Target: the bacterial hydrogenase maturation factor HypA, MHEWALAETIIKTSINLTQEKNLSRVKEVYLKIGEIQQIDLEVFDFALKELSKGTILENAKFNFEMFPALLHCNSCGYQWSYKDSLDKLSGEEKEAIHFIPETIHVYIRCPKCGSPDFDIKEGRGVWIKDIK

Starting nanobody, numbered sequentially: QVQLVESGGGLVQAGGSLRLSCAASRSSYTVDIMGWYRQAPGKQRELVADIKSDGSTNYADSVKGRFTIARDNAKNTAYLQMNSLKPEDTAVYYCNARLKGPVNVILWGQGTQVTVSS

Folding the sequences together gives this model.
Amino acid sequence: MHEWALAETIIKTSINLTQEKNLSRVKEVYLKIGEIQQIDLEVFDFALKELSKGTILENAKFNFEMFPALLHCNSCGYQWSYKDSLDKLSGEEKEAIHFIPETIHVYIRCPKCGSPDFDIKEGRGVWIKDIK
Amino acid sequence: QVQLVESGGGLVQAGGSLRLSCAASRSSYTVDIMGWYRQAPGKQRELVADIKSDGSTNYADSVKGRFTIARDNAKNTAYLQMNSLKPEDTAVYYCNARLKGPVNVILWGQGTQVTVSS
């Protein structure tokens, strides 16, 4: 569902970037996807292909790269990987985060000081890395 | 829209200094990270230095103590002061910016030749 809205924004932005680079043809679009986004890549890829029809991107290959999430404690400054915290959670807690990503602040605590007050330093968003 | 605007570079003798600058702007975007990568002929592009909006910096080991990166957040401009230049620093230097907005984007400059003669 939300994959389509995101795909539309990416297609529009990619067309603009293509024009700024004065490319007459686009072969490949490189996308980085944050681990926390939990995007359904099959739905996303399908949406990108459908929305690219009739545009300069129509025959472009979309390449996906996942990037890890890093957390930062606002209380003590400790940094740790989201994966390490996730591995300690139950299957039910993982599913809750899968459906409602904002619930990470409910289930995850700083492993050094126990604080619930942390930021996601890396691992959010979808980035257009390059267009060729 | 505007690409990254790079300036600086050129030919300098070993032991000399150069200053690179890079300005980034894009409507409805904020500039998260700015920095430089360099690429010598036949080698891979490597990170030289970057700087986040909060002022935190990251340097390649090969340039620590010789290069200083700074940024002016009001102008969305980064500066790379390169001191004690060595022939090994000879490369094309590419400005790189990570911008956050409606869809996050990574932008590259066109590259600036830096040549250090012995």

All structures and binding changes here were computed from modelled interfaces, not measured.

## Trial 1

The starting nanobody, the first template, received leucine in place of CDR1's Tyr29 and, in CDR3, glutamine for Leu99, histidine for Val103 and tyrosine for Ile106. Tyr29 and Leu99 had only grazed the target. Val103 had nestled against target Thr9, Ile10, Thr13 and Ile128, while Ile106 touched Trp127 and Lys129 and made a backbone hydrogen bond with Ile128.

Predicted binding was much weaker, with no reliable pose. Polar histidine may have suited Val103's largely hydrophobic site poorly.

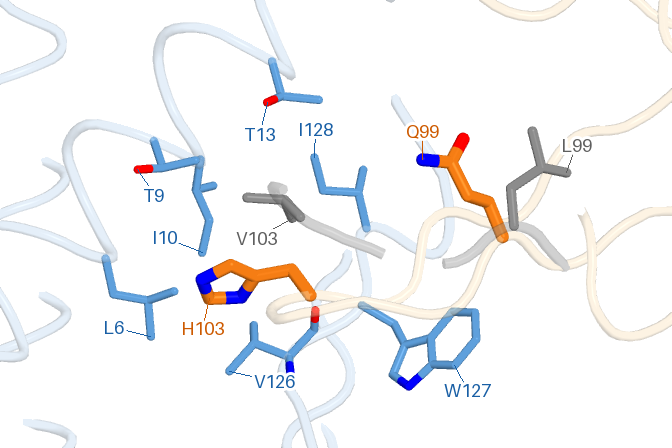
His103 and Gln99 overlaid on the earlier pose near target Ile10, Thr13 and Trp127, with old side chains gray, new ones orange and target residues blue. In every panel, a dashed line is a polar contact in that particular model; the discussion ignores those that don't recur across predictions.

## Trial 2

This trial put histidine in place of Arg26, leucine for Asp32, lysine for Arg98 and asparagine for Lys100. Arg26 had formed a salt bridge with target Glu20, Asp32 had no lasting contact, and Arg98 and Lys100 lay against target Trp127.

The predicted effect was negative. Lys98 still met Trp127 and Leu32 brushed it, but His26 and Asn100 lost contact, probably lacking the reach of the longer originals.

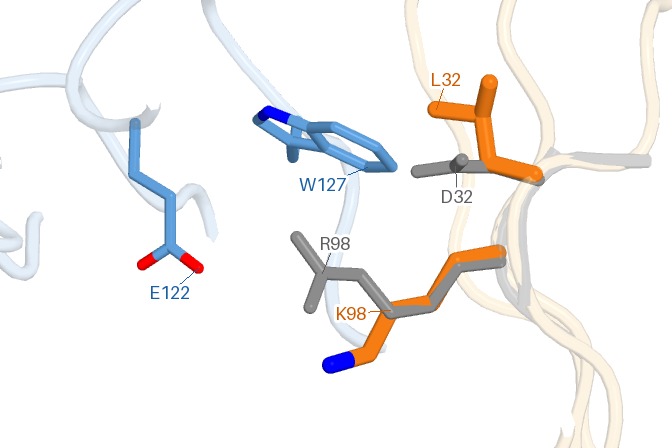
Lys98 and Leu32 with target Glu122 and Trp127.

## Trial 3

CDR3 received leucine in place of Arg98 and arginine for Lys100, both on target Trp127, plus isoleucine for Pro102, which skimmed target Thr9.

Predicted binding was sharply reduced. No dependable pose emerged, leaving the cause unclear.

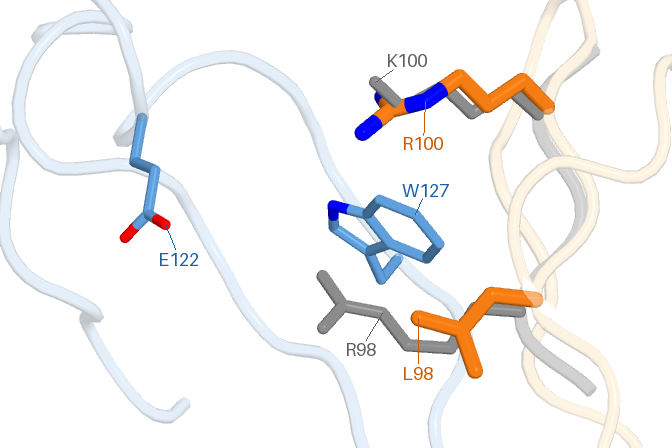
Leu98 and Arg100 with target Glu122 and Trp127.

## Trial 4

The substitutions were arginine in place of CDR2's noncontacting Lys52, serine for Lys100, leucine for Asn104 and proline for Val105. Lys100 and Asn104 had touched target Trp127, Asn104's backbone bonded to Ile128, and Val105 lay against Leu17 and Ile128.

Predicted binding became far weaker and the pose uncertain. Proline, which lacks a backbone NH, may have distorted the stretch paired with the target's strand.

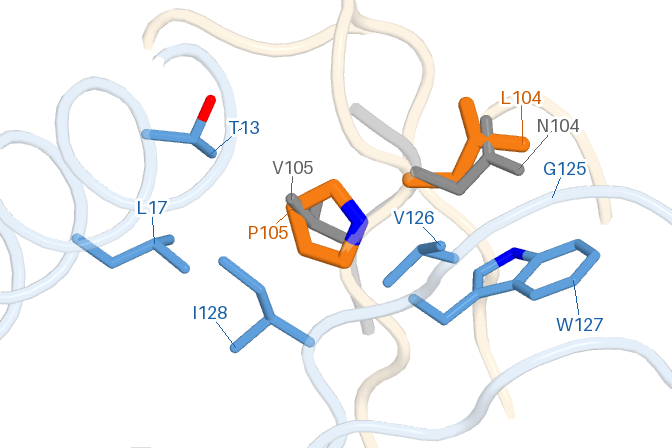
Leu104 and Pro105 near target Leu17, Trp127 and Ile128.

## Trial 5

The nanobody received threonine in place of Ser28, phenylalanine for Tyr29, serine for Thr30 and proline for Asn104. Of the CDR1 residues, only Tyr29 had reached the target, lightly at Thr13. Asn104 had engaged Trp127 and Ile128.

Predicted binding was essentially unchanged, and the template was retained. The pose shifted: Phe29 settled on the target helix at Thr13, Asn16 and Leu17, while Pro104 touched Gly125 and made a backbone hydrogen bond with Val126. These contacts perhaps offset those lost.

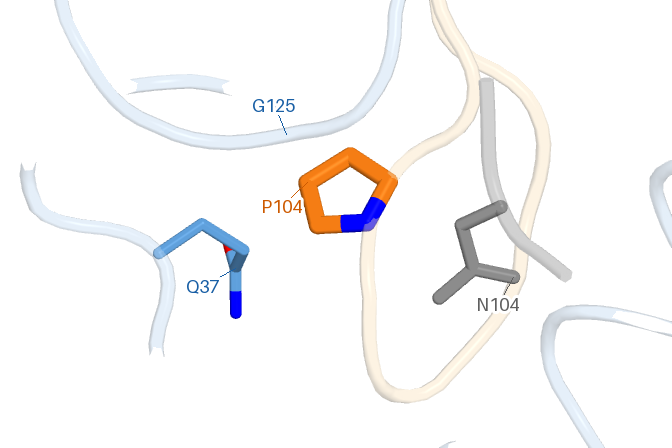
Pro104 near target Gln37 and Gly125, with the old binder overlaid on the new pose.

## Trial 6

Serine went in place of Tyr29, and lysine in place of both Arg98 and Leu99. Arg98 had rested on target Trp127, while the other two barely reached the target.

The predicted effect was strongly negative, with no credible pose. Contacts offered no explanation, although Lys98 had been compatible with docking in trial 2.

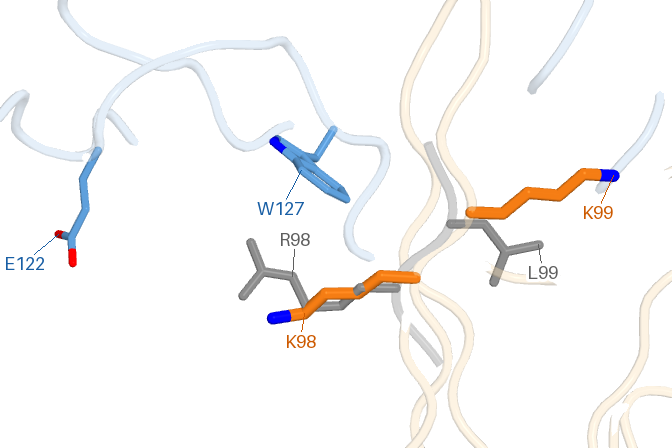
Lys98 and Lys99 with target Glu122 and Trp127.

## Trial 7

This variant carried leucine in place of noncontacting Met34, phenylalanine for Pro102 and isoleucine for Val105. Pro102 had skimmed target Thr9, and Val105 had touched Leu17 and Ile128.

Predicted binding improved, making this the template. Phe102 packed against Thr9, and Leu34 stayed clear of the target. Ile105 kept Leu17 but lost Ile128, and the binder's Val103 lost Thr13. The aromatic ring's fuller coverage of the helix may have outweighed those losses, though no substitution was tested alone.

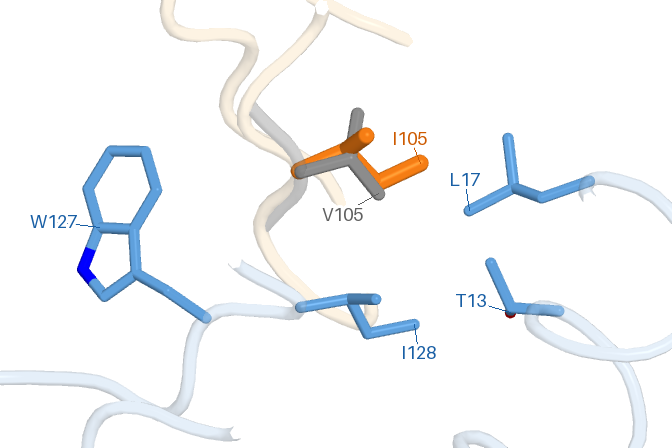
Ile105 among target Thr13, Leu17, Trp127 and Ile128.

## Trial 8

The template received histidine in place of Arg26, aspartate for Ile106 and phenylalanine for Leu107. Arg26 had paired with target Glu20, Ile106 had engaged Trp127, Ile128 and Lys129, and Leu107 had grazed Leu17.

Predicted binding was greatly reduced, and docking was unreliable. Giving up both a salt bridge and hydrophobic packing was a plausible cause.

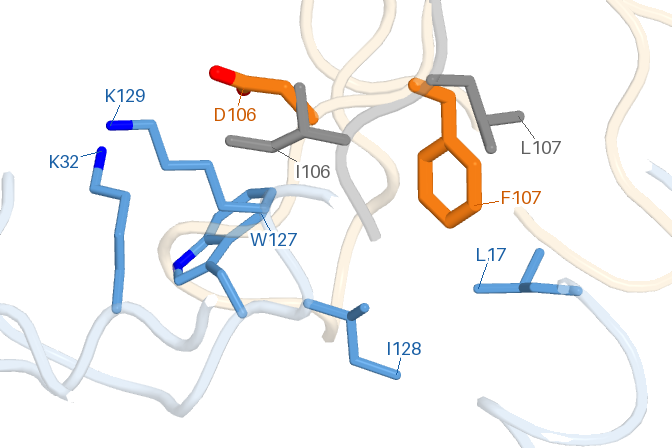
Asp106 and Phe107 overlaid on the earlier pose near target Leu17, Trp127 and Lys129.

## Trial 9

CDR3 took alanine in place of Phe102, isoleucine for Val103 and proline for Asn104. Phe102 had covered target Thr9, and Val103 touched Thr9, Ile10 and Ile128. Asn104 lay on Trp127, its backbone now bonded to both Val126 and Ile128.

Much weaker binding was predicted, without a trustworthy pose. Alanine likely surrendered helix packing, and proline may have disturbed this backbone pairing, although it had allowed a different pose in trial 5.

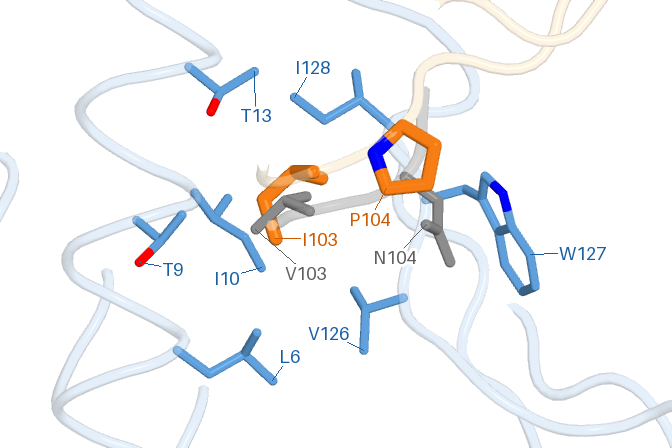
Ile103 and Pro104 near target Ile10, Val126, Trp127 and Ile128.

## Trial 10

Isoleucine went in place of Arg26, tyrosine for Phe102 and valine for Ile105. The old residues had met target Glu20, Thr9 and Leu17, respectively.

Predicted binding was weaker. Tyr102 and Val105 preserved their contacts, but Ile26 made none, so the missing salt bridge was the likeliest explanation.

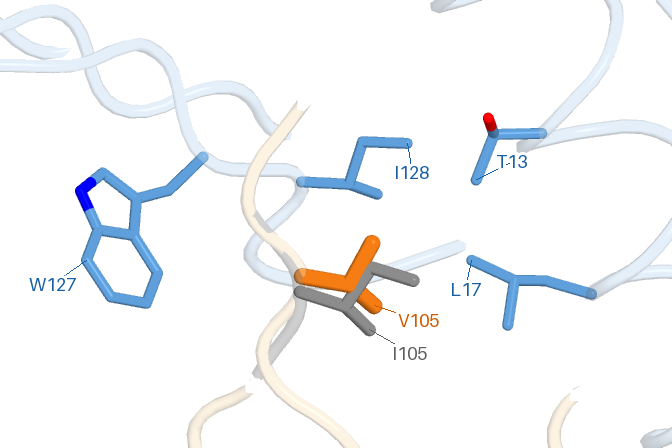
Val105 among target Thr13, Leu17, Trp127 and Ile128.

## Trial 11

The substitutions were leucine in place of both Tyr29 and Asn104, tryptophan for Phe102 and aspartate for Ile106. Tyr29 had brushed target Thr13 and Phe102 covered Thr9, while Asn104 and Ile106 paired with the target's strand and touched Trp127.

The predicted effect was heavily negative, and no convincing pose remained. Changing both strand-pairing residues may have loosened the loop's hold.

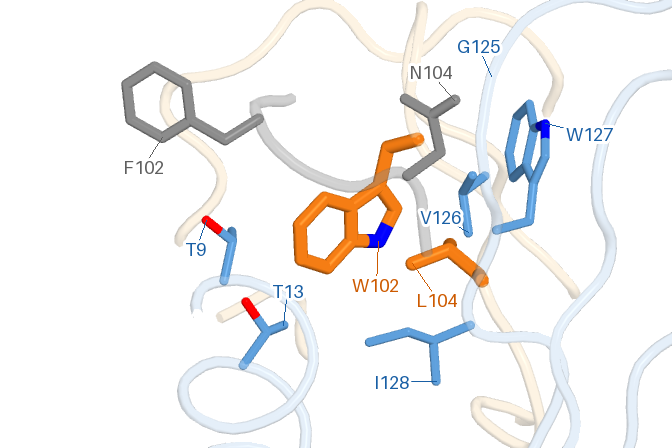
Leu104 and Trp102 overlaid on the earlier pose near target Thr9, Val126 and Trp127.

## Trial 12

This trial put phenylalanine in place of Arg98, methionine for Phe102 and glycine for Ile105. Arg98 had lain on target Trp127, close to the likewise positive Lys32. Phe102 and Ile105 had touched the target helix at Thr9 and Leu17.

Predicted binding fell steeply, with no reliable pose. Glycine, lacking a side chain, probably sacrificed packing and made the loop more flexible.

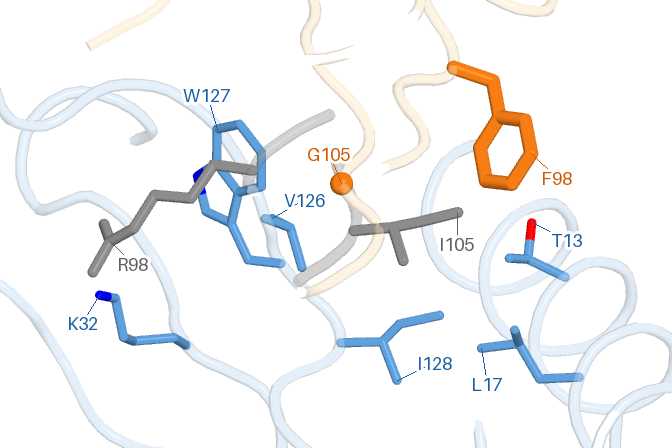
Gly105 and Phe98 near target Leu17, Lys32 and Trp127.

## Trial 13

The nanobody received glycine in place of Ser28, threonine for Ile33 and isoleucine for Val103. Only Val103 had held steady contacts, with target Thr9, Ile10 and Ile128.

Predicted binding was stronger, and this became the template. Ile103 kept those contacts and regained Thr13, while Gly28 and Thr33 stayed off the target. The extra carbon may have filled the space between helix and strand better, though it had not rescued trial 9 and CDR1 could have contributed indirectly.

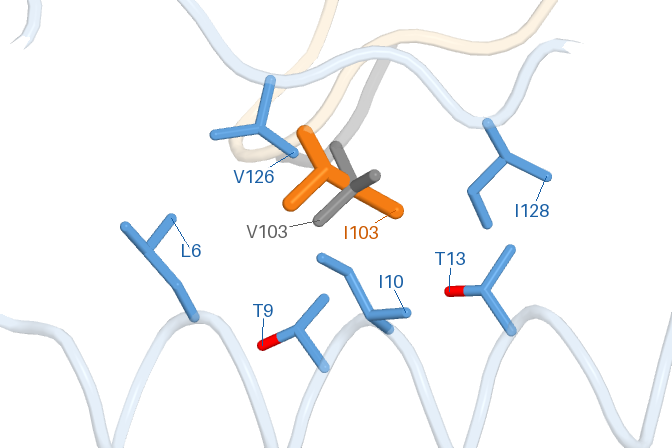
Ile103 among target Thr9, Ile10, Thr13 and Ile128.

## Trial 14

Phenylalanine went in place of Tyr29, glutamate for both Asp32 and Arg98, and leucine for Lys100. Tyr29 had grazed target Thr13, and Asp32 had no steady partner. Arg98 and Lys100 had touched target Trp127, with Arg98 near Lys32.

The predicted effect was positive, and the variant became the template. Glu98 and Leu100 both packed on Trp127, while Phe29 and Glu32 made no lasting contact. Reversing the charge at position 98 probably relieved repulsion from the target's Lys32, and leucine may have suited the tryptophan's nonpolar ring.

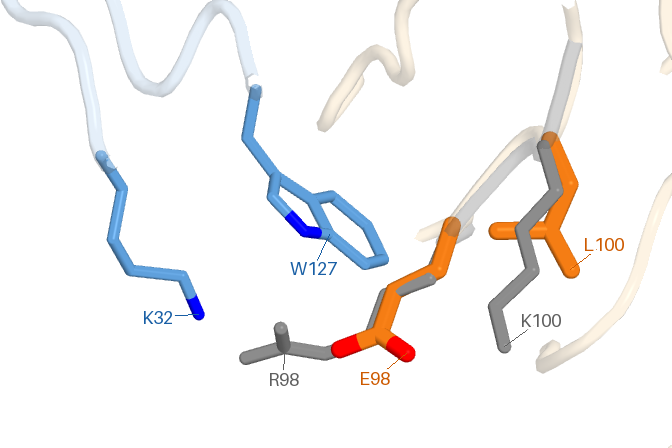
Glu98 and Leu100 with target Lys32 and Trp127.

## Trial 15

This variant carried tyrosine in place of noncontacting Glu32, threonine for Leu100, proline for Phe102 and valine for Ile103. Leu100 had touched target Trp127, Phe102 by now spanned Ala5, Leu6 and Thr9, and Ile103 sat between helix and strand.

Predicted binding was far weaker and the pose doubtful. Shrinking these CDR3 side chains together likely removed too much hydrophobic packing.

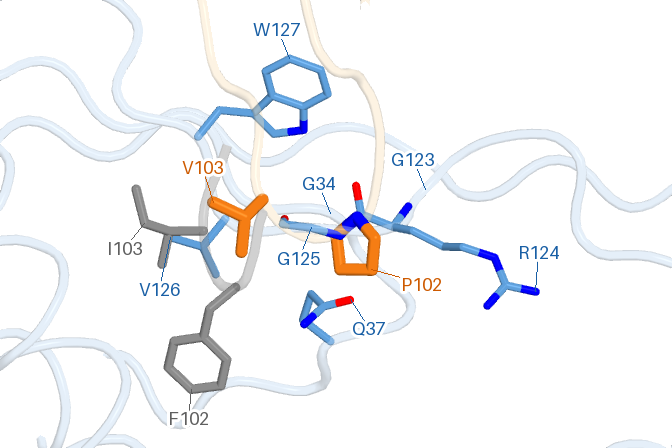
Val103 and Pro102 overlaid on the earlier pose near target Gly125, Val126 and Trp127.

## Trial 16

Starting residues returned: arginine in place of Glu98, proline for Phe102, and valine for both Ile103 and Ile105. Glu98 had touched target Trp127, and the others lined the helix, with Ile105 now on Thr13.

Predicted binding was reduced. Val103 kept Ile103's partners and Val105 touched Leu17, but Pro102 only skimmed Thr9, and Arg98 again neighbored target Lys32. Thinner helix coverage and renewed repulsion were the likely costs.

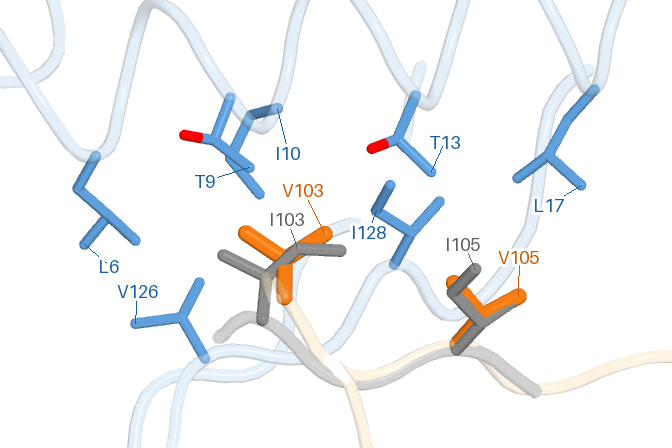
Val103 and Val105 near target Ile10, Thr13, Leu17 and Ile128.

## Trial 17

The template received arginine in place of CDR2's noncontacting Ser53, alanine for Phe102, valine for Ile103 and aspartate for Ile106. Phe102 had covered target Ala5, Leu6 and Thr9, Ile103 bridged the helix and Ile128, and Ile106 touched Trp127 and Lys129.

The predicted effect was strongly negative. Arg53 found no partner, Ala102 barely reached Thr9, and Val103 lost Ile128. Asp106 kept its backbone bond and gained a salt bridge with target Lys129, but lost Trp127. The new charge pair apparently could not repay the lost packing.

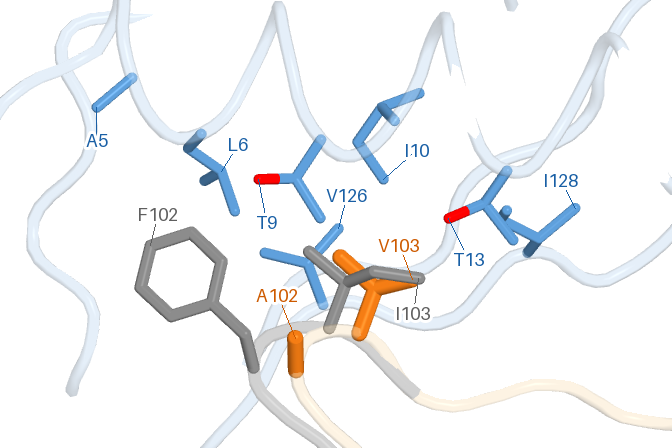
Val103 and Ala102 near target Ala5, Leu6, Thr9 and Ile128.

## What the predictions favored

The best design came from trial 14 and carried forward the substitutions of trials 7 and 13. Its modelled interface was confident, and its predicted binding was far stronger than the starting nanobody's.

Final sequence: QVQLVESGGGLVQAGGSLRLSCAASRSGFTVETLGWYRQAPGKQRELVADIKSDGSTNYADSVKGRFTIARDNAKNTAYLQMNSLKPEDTAVYYCNAELLGFINIILWGQGTQVTVSS

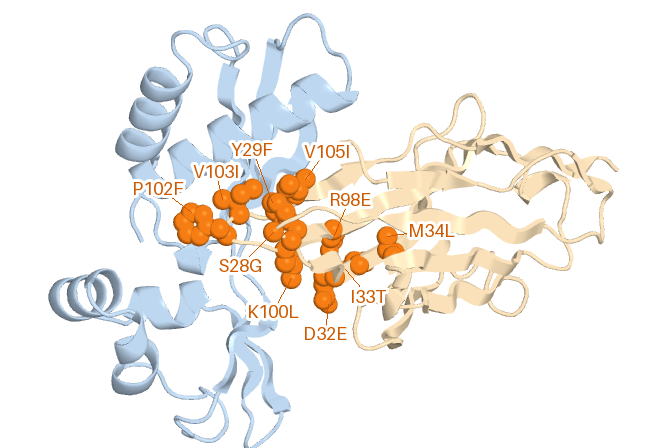
The final complex, with HypA pale blue, the nanobody pale orange and side chains differing from the start as orange spheres.

The predictions favored a CDR3 that gripped both HypA's helix and its strand. Along the helix, that meant an aromatic ring at binder position 102 and branched hydrophobic side chains at 103 and 105. Asn104 and Ile106 supplied backbone hydrogen bonds to target Val126 and Ile128, while Glu98, Leu100 and Ile106 helped cover Trp127. In CDR1, long, positive Arg26 paired with target Glu20.

The predictions disfavored losing that salt bridge, keeping positive charge near target Lys32, shrinking binder residues 100 or 102, placing proline or glycine at 105, and putting aspartate at 106. Because substitutions always came in groups, each individual preference remained an inference.